# Designing a minibinder against prolyl-tRNA synthetase

The target is a prolyl-tRNA synthetase from Bacillota, possibly a single domain of it.

Target sequence: MELIRELLDRSGYEYEWIRHERPIRSAREGADYFGIDAGQTAPTLILSTDQGYVALTVAGDRGPIDFAELAERLESSSVCLAPPKEVKRATGFEAGSVPMIGHSLPAVVDRRLLHYSAVYGGTGDPLATLKIDPRALLSLNEVLLVID

Starting binder: MKKLEYIKKLKKLSKEEKEEFLEFYFKYVSKKYGINPEYIEDLYEIYYADDETLEENIKKKFKEFLKLGKKSKNLIEILEETAKEFFKKLKKR

A model of the two together, with the target as the first chain:
């Protein structure tokens, strides 16, 4: 968390680090808490691929994601959602709280997030939410792919 | 309807077997059906359920899904299919 905020401070992006007294571990909880469109939430999911783990940050109202199609674009024989124990081992963060910036994994980013001037996503701390310009997801992550 | 035959059998699993089922569930469902971010919260609730509440949580989700419409039926059918496949794998061990 301190390293993520230090990264953000050096980035030049304006951001809000929003503390809250109830844990937020999902896009639905975040949208309800902030009273915002679920599409403005940016949950980060960890995927298992042939080449290792990948962080997938998507709009919270995106709808179903076809992992067979994604596997083809990532040149992997298959893609699946990493179970919570694997997420913790691979990232050091709990599933549902994976930060959208600072996870240190190759990233896939949902183009729908760029529709908003700011998006709300994880920080690694279920009691804190990051609000930031979604272009930071493209510049501050090692982006493999932007999905439509 | 067969009233969740395989989901009901999950109640008999040991604590270690329930954890094994939940990891199988995550991988099986996402690989075969992909994911819908709106429902990831439901998957985590099943994953973190303790022994006494696993079946009860599934039953509650089934009732809520019937109230919320057609999408809930698909999730419960997927859970029953996944439980069935899991018990097939246990039988082969």

All structures and binding outcomes here come from computational prediction, not from measurement.

## Helices 2 and 3 and their connecting loop

Candidate 1 makes the substitutions E23K, F26M, E41D and Y47H in the starting binder, the initial template. Binder E23, F26 and Y47 lie along target L81, P83 and P84, while E41 forms a salt bridge with target R28. The result is a large predicted loss. No reliable pose emerges, so the cause cannot be located.

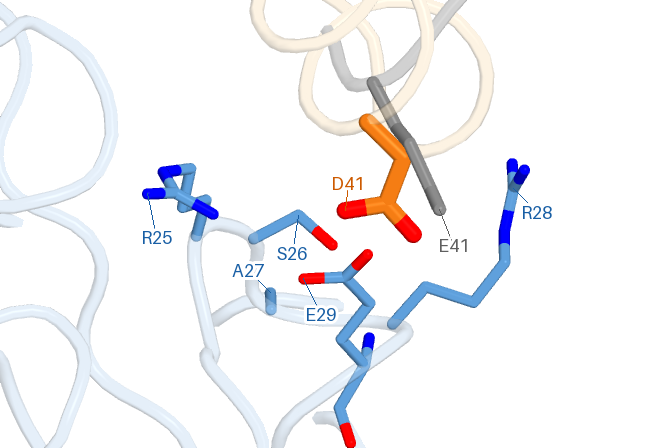
E41D overlaid on the template's pose near target S26, R28 and E29, with the old side chain gray, the new one orange and the target blue. Each close-up shows one of several predicted models, with close polar atoms joined by dashes; some don't hold up in repeat predictions, and the text doesn't count them.

Candidate 2 combines F26M, P37N, E41T and Y47F, which also alters the proline resting against target V58 and I65. It scores below the template. Binder M26 no longer reaches target L81, N37 and T41 only graze the surface, and F47 leaves target P84. Thinner packing is a plausible cause.

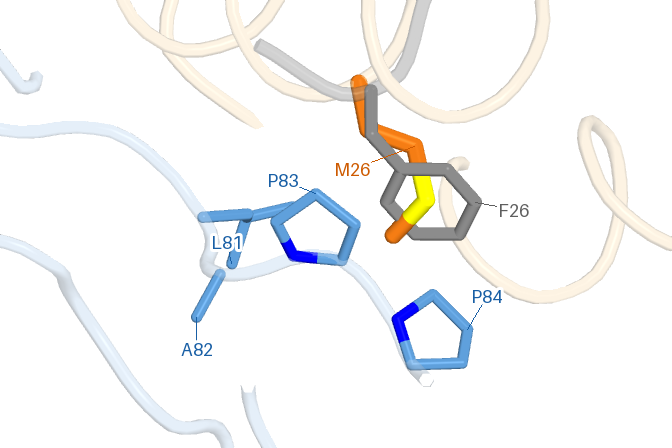
F26M beside target L81, P83 and P84.

Candidate 3 carries G34R, N36Y, P37D and Y47H. The first three replace residues lining target G63 to I65, and Y47 touches target P84. The model finds binding far less likely and cannot place the binder with confidence. Crowding the loop or putting a charge against nonpolar side chains could be responsible.

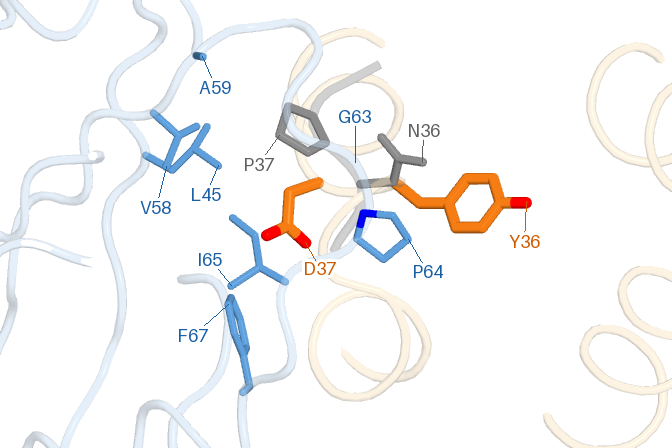
P37D and N36Y overlaid on the template's pose near target V58, P64 and I65.

Candidate 4 introduces K31H, E41K, Y44E and Y48E. Binder K31 touches target S78, E41 pairs with target R28, Y44 covers target P84 and A95, and Y48 brushes target E94. Predicted binding falls steeply, leaving no dependable pose. Lysine may repel the target's arginine, and glutamate is a poor replacement for a packed aromatic ring.

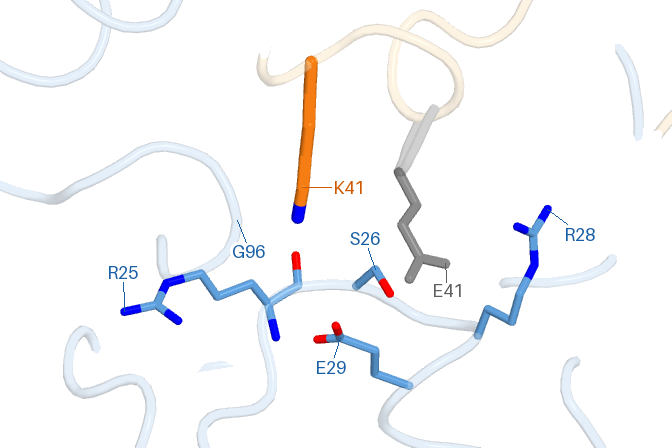
E41K overlaid on the template's pose near target S26, R28 and E29.

Candidate 5 has E23R, K31E, I35W and L43F. Binder I35 packs against target F67 and makes a backbone hydrogen bond with target I65; the others meet target P83, S78 and, faintly, L81. It scores far below the template. The pose is uncertain, although tryptophan's bulk is one suspect.

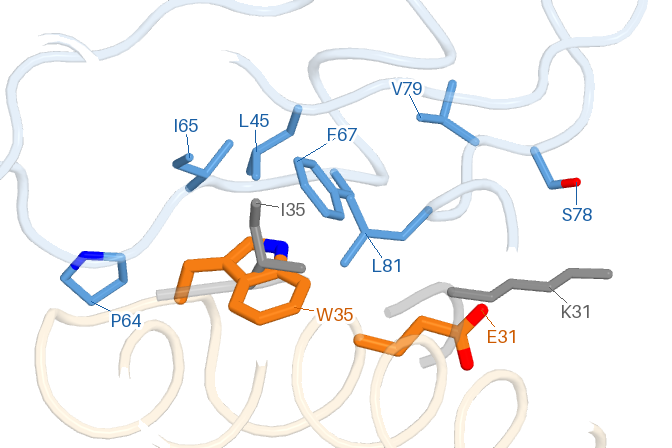
I35W and K31E near target I65, F67 and S78.

Candidate 6 changes only F26K, replacing the ring that covers target L81, P83 and P84. This is predicted to diminish binding greatly, and no convincing complex forms. The leucine and prolines probably offer a charged amine nothing in return for the water it must shed.

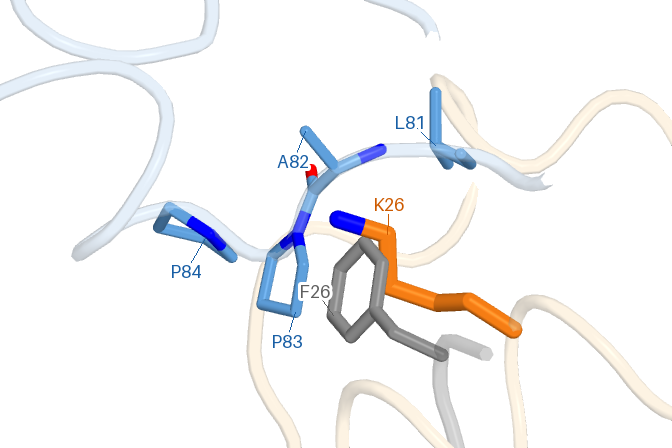
F26K overlaid on the template's pose beside target L81, P83 and P84.

## The loop and its neighbors

Candidate 7 brings together E23D, G34A, N36S and K91E. Binder E23 touches target P83 near the like-charged E86, G34 skims target I65 and F67, N36 rests on target G63 and P64, and K91 makes no steady contact. The modelled interaction gets stronger, and this becomes the template.

The shorter D23 keeps its proline contact while staying clear of target E86, and A34 packs against target P64 and D66. Either might help, though neither is tested alone. Binder S36 touches only lightly, and E41 trades its bonds to target S26 and R28 for one to the backbone of target A27.

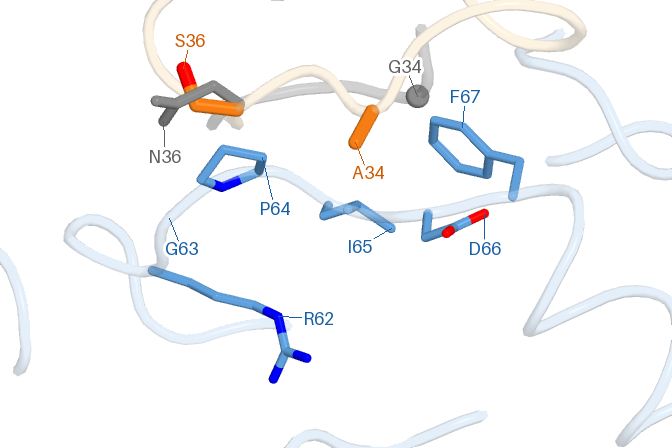
N36S and G34A along target R62 to F67.

Candidate 8 makes the single substitution V29R, at a helix 2 position with no lasting target contact. It brings a predicted gain and is carried forward. The arginine also stays off the target, and small contact shifts elsewhere do not explain the result.

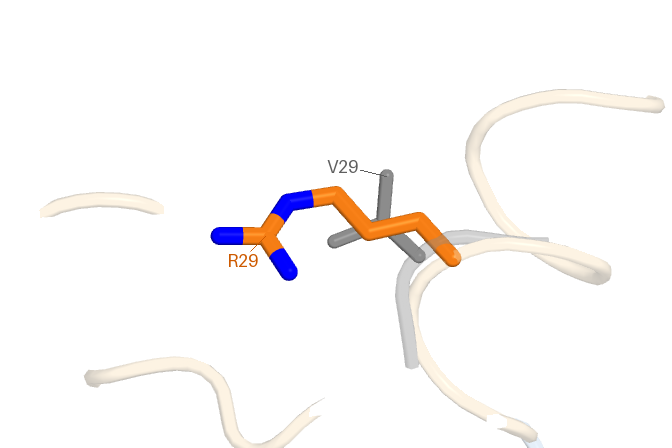
V29R, with no target residue close enough to draw.

Candidate 9 applies A34Q, I35P, I40A and Y47F. Binder A34 and I35 line target P64 to F67, I40 packs against target L45 and L81, and Y47 meets target P84. It scores far below the template. Although Q34 adds a hydrogen bond to target D66 and P35 keeps the backbone bond, F47 loses its contact and A40 offers less nonpolar bulk. An extra hydrogen bond does not guarantee a predicted gain.

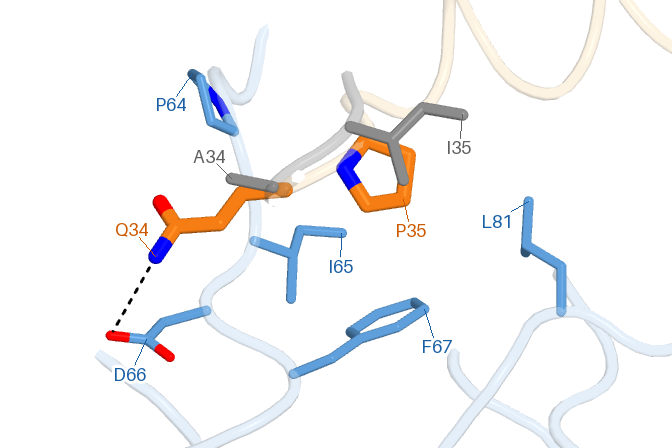
I35P and A34Q near target I65, D66 and F67.

Candidate 10 contains R29I, P37L, Y48E and E64D. Binder P37 touches target V58, R62 and I65, Y48 hydrogen-bonds to target E94 and A95, and the other two lack steady contacts. Predicted binding is about unchanged, so the template stays. Binder L37 finds alternative packing on target P43, L45 and G60, suggesting room for another nonpolar residue, while E48 sits near the like-charged target E94.

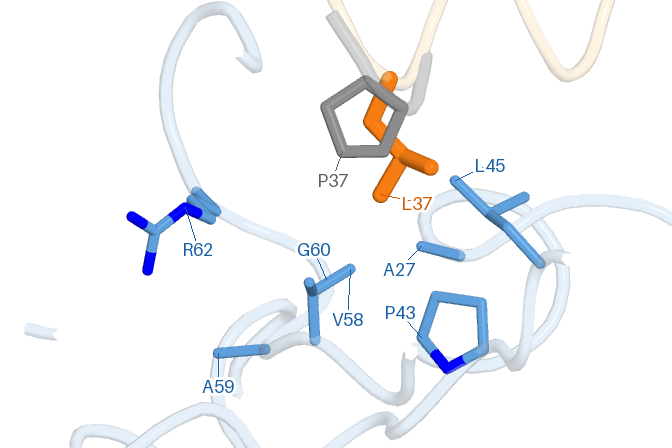
P37L among target P43, L45, V58 and G60.

Candidate 11 makes D23E, S30G, K31Y and Y47R. Binder S30 hydrogen-bonds to the backbone of target L81, while the others touch target P83, S78, C80 and P84. A large predicted loss follows, with no trustworthy pose. Glycine removes the bonding hydroxyl and may loosen the helix, but its share of the loss is unknown.

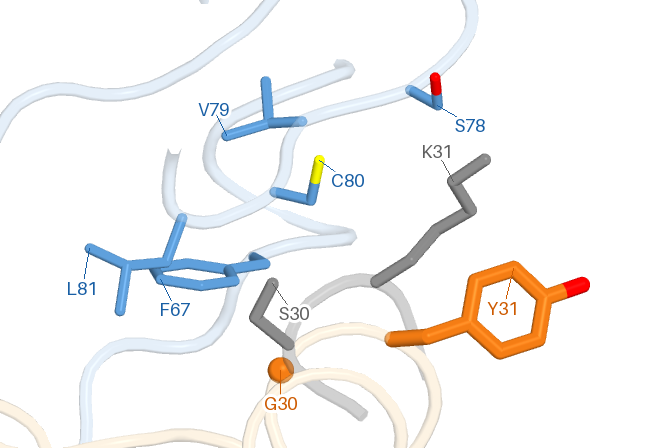
S30G and K31Y near target F67, S78, C80 and L81.

## Helix 3 and its flanking loops

Candidate 12 combines D23V, S36T, P37D and I40K. Binder D23 meets target P83, S36 grazes target P64, and P37 and I40 cover target V58, I65, L45 and L81. By the model, it is much less likely to bind, and its position is unresolved. Placing charges on this hydrophobic patch is a likely cause.

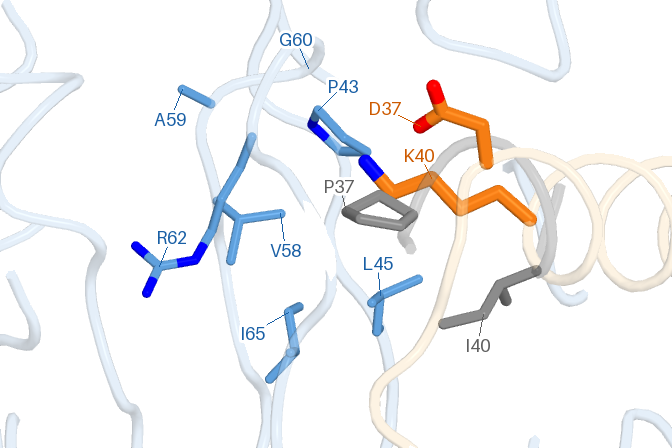
P37D and I40K overlaid on the template's pose near target L45, V58 and I65.

Candidate 13 isolates Y48E, removing the tyrosine bonded to target E94 and the backbone of A95. It scores about level with the template and is not kept. The glutamate only brushes target A95, so those peripheral bonds appear to contribute little.

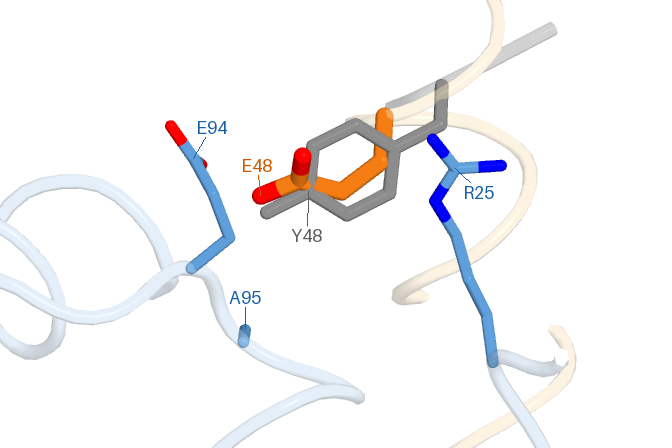
Y48E near target E94 and A95.

Candidate 14 tests I35F alone, at the loop residue that packs against target F67 and bonds to the backbone of target I65. The modelled interaction gets much weaker. Phenylalanine keeps both contacts and reaches target L81, but binder A34 slips off target D66 and K31 off target S78. The site may depend on isoleucine's particular shape, consistent with the earlier tryptophan and proline candidates.

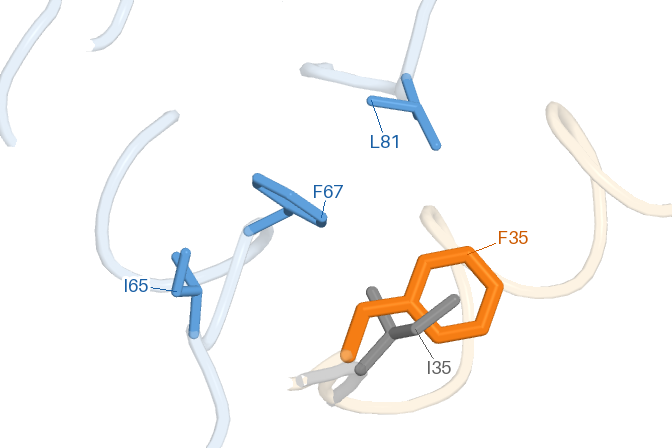
I35F beside target I65, F67 and L81.

## The proline patch and the target's R28

Candidate 15 carries K18L, F26V, A49P and I76E. Of the original residues, only F26 steadily touches the target, at L81, P83 and P84. The set is predicted to boost binding and becomes the template. Binder V26 retains target L81 and P83, Y44 gains a hydrogen bond to the backbone of target A82, and Y48 lets go. A compact nonpolar residue seems sufficient at 26, though the three substitutions outside the interface may share the credit.

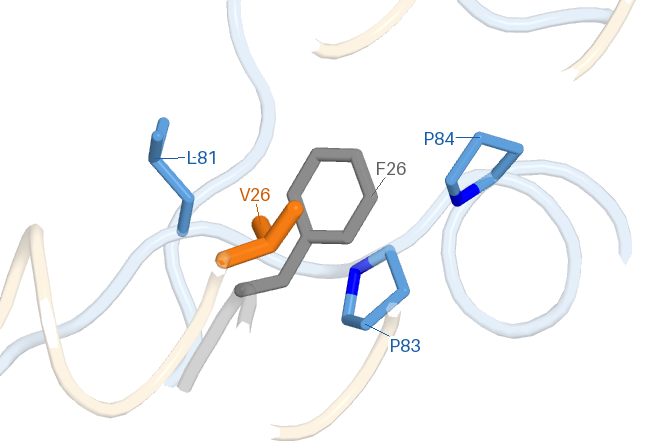
F26V beside target L81, P83 and P84.

Candidate 16 introduces V26Q, K27V, E41L and Y47G. Binder V26 and Y47 pack on the leucine and proline patch, K27 pairs with target E86, and E41 bonds to the backbone of target A27. The predicted loss is large. Binder Q26 makes only glancing contact, G47 makes none, V27 cannot form the salt bridge, and L41 shifts to target P43. Losing packing and polar contacts together probably accounts for it.

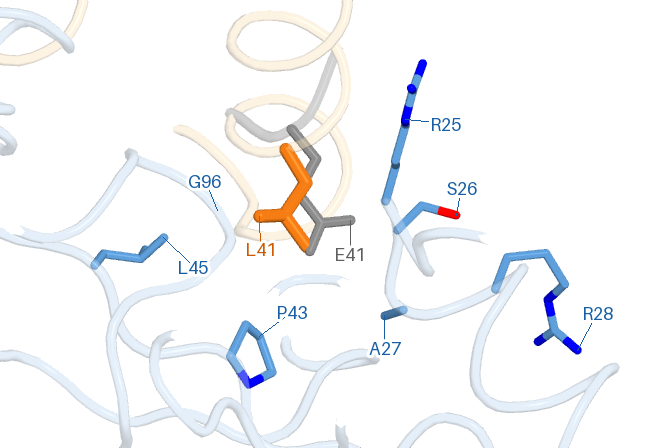
E41L near target S26, A27, R28 and P43.

Candidate 17 makes E38A, E41R, D42T and E45S. Binder E38, D42 and E45 form salt bridges with target R28, and E41 lies against target S26 and A27. It scores far below the template and has no well-defined pose. Stripping away the acids and adding an arginine probably turns attraction to target R28 into repulsion.

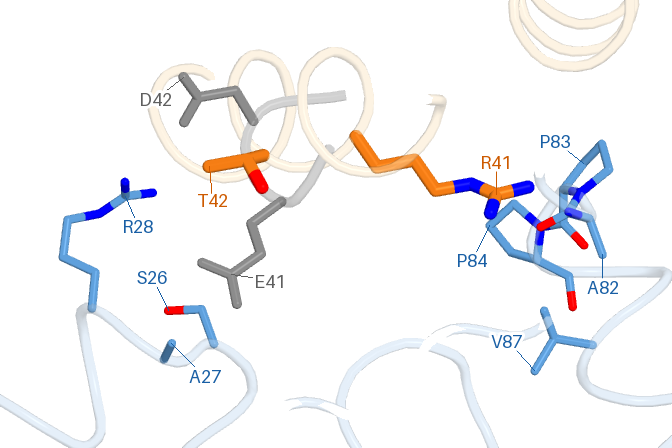
E41R and D42T overlaid on the template's pose near target S26, A27 and R28.

## What the target favors

The best design is candidate 15, which scores far above the start and has a confidently modelled interface. It carries K18L, E23D, F26V, V29R, G34A, N36S, A49P, I76E and K91E.

Final binder: MKKLEYIKKLKKLSKEELEEFLDFYVKYRSKKYAISPEYIEDLYEIYYPDDETLEENIKKKFKEFLKLGKKSKNLEEILEETAKEFFKKLEKR

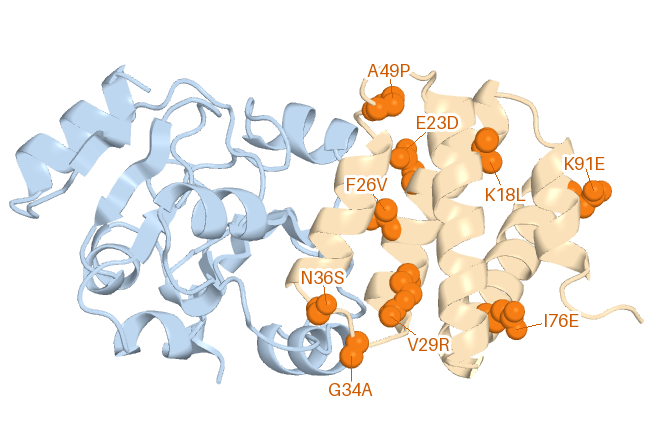
The final complex, with the target pale blue, the binder pale orange and side chains that differ from the start as orange spheres.

The predictions favor a nonpolar center: valine or phenylalanine at binder 26 against target L81 and P83, isoleucine at 35 against target F67, and proline (or perhaps leucine) at 37 with isoleucine at 40 over target V58, L45 and L81. Tyrosines at binder 44 and 47 cover target P84, whereas the one at 48 appears dispensable.

Around this center, the best design keeps small residues at 34 and 36, S30 bonded to the backbone of target L81, and K27 paired with target E86. Acids at binder 38, 41, 42 and 45 line the region around target R28.

The clearest things to avoid are lysine at 26 and phenylalanine at 35, each a large predicted loss by itself. Combined substitutions also argue, less directly, against charges at 37 or 40 and against positive residues facing target R28.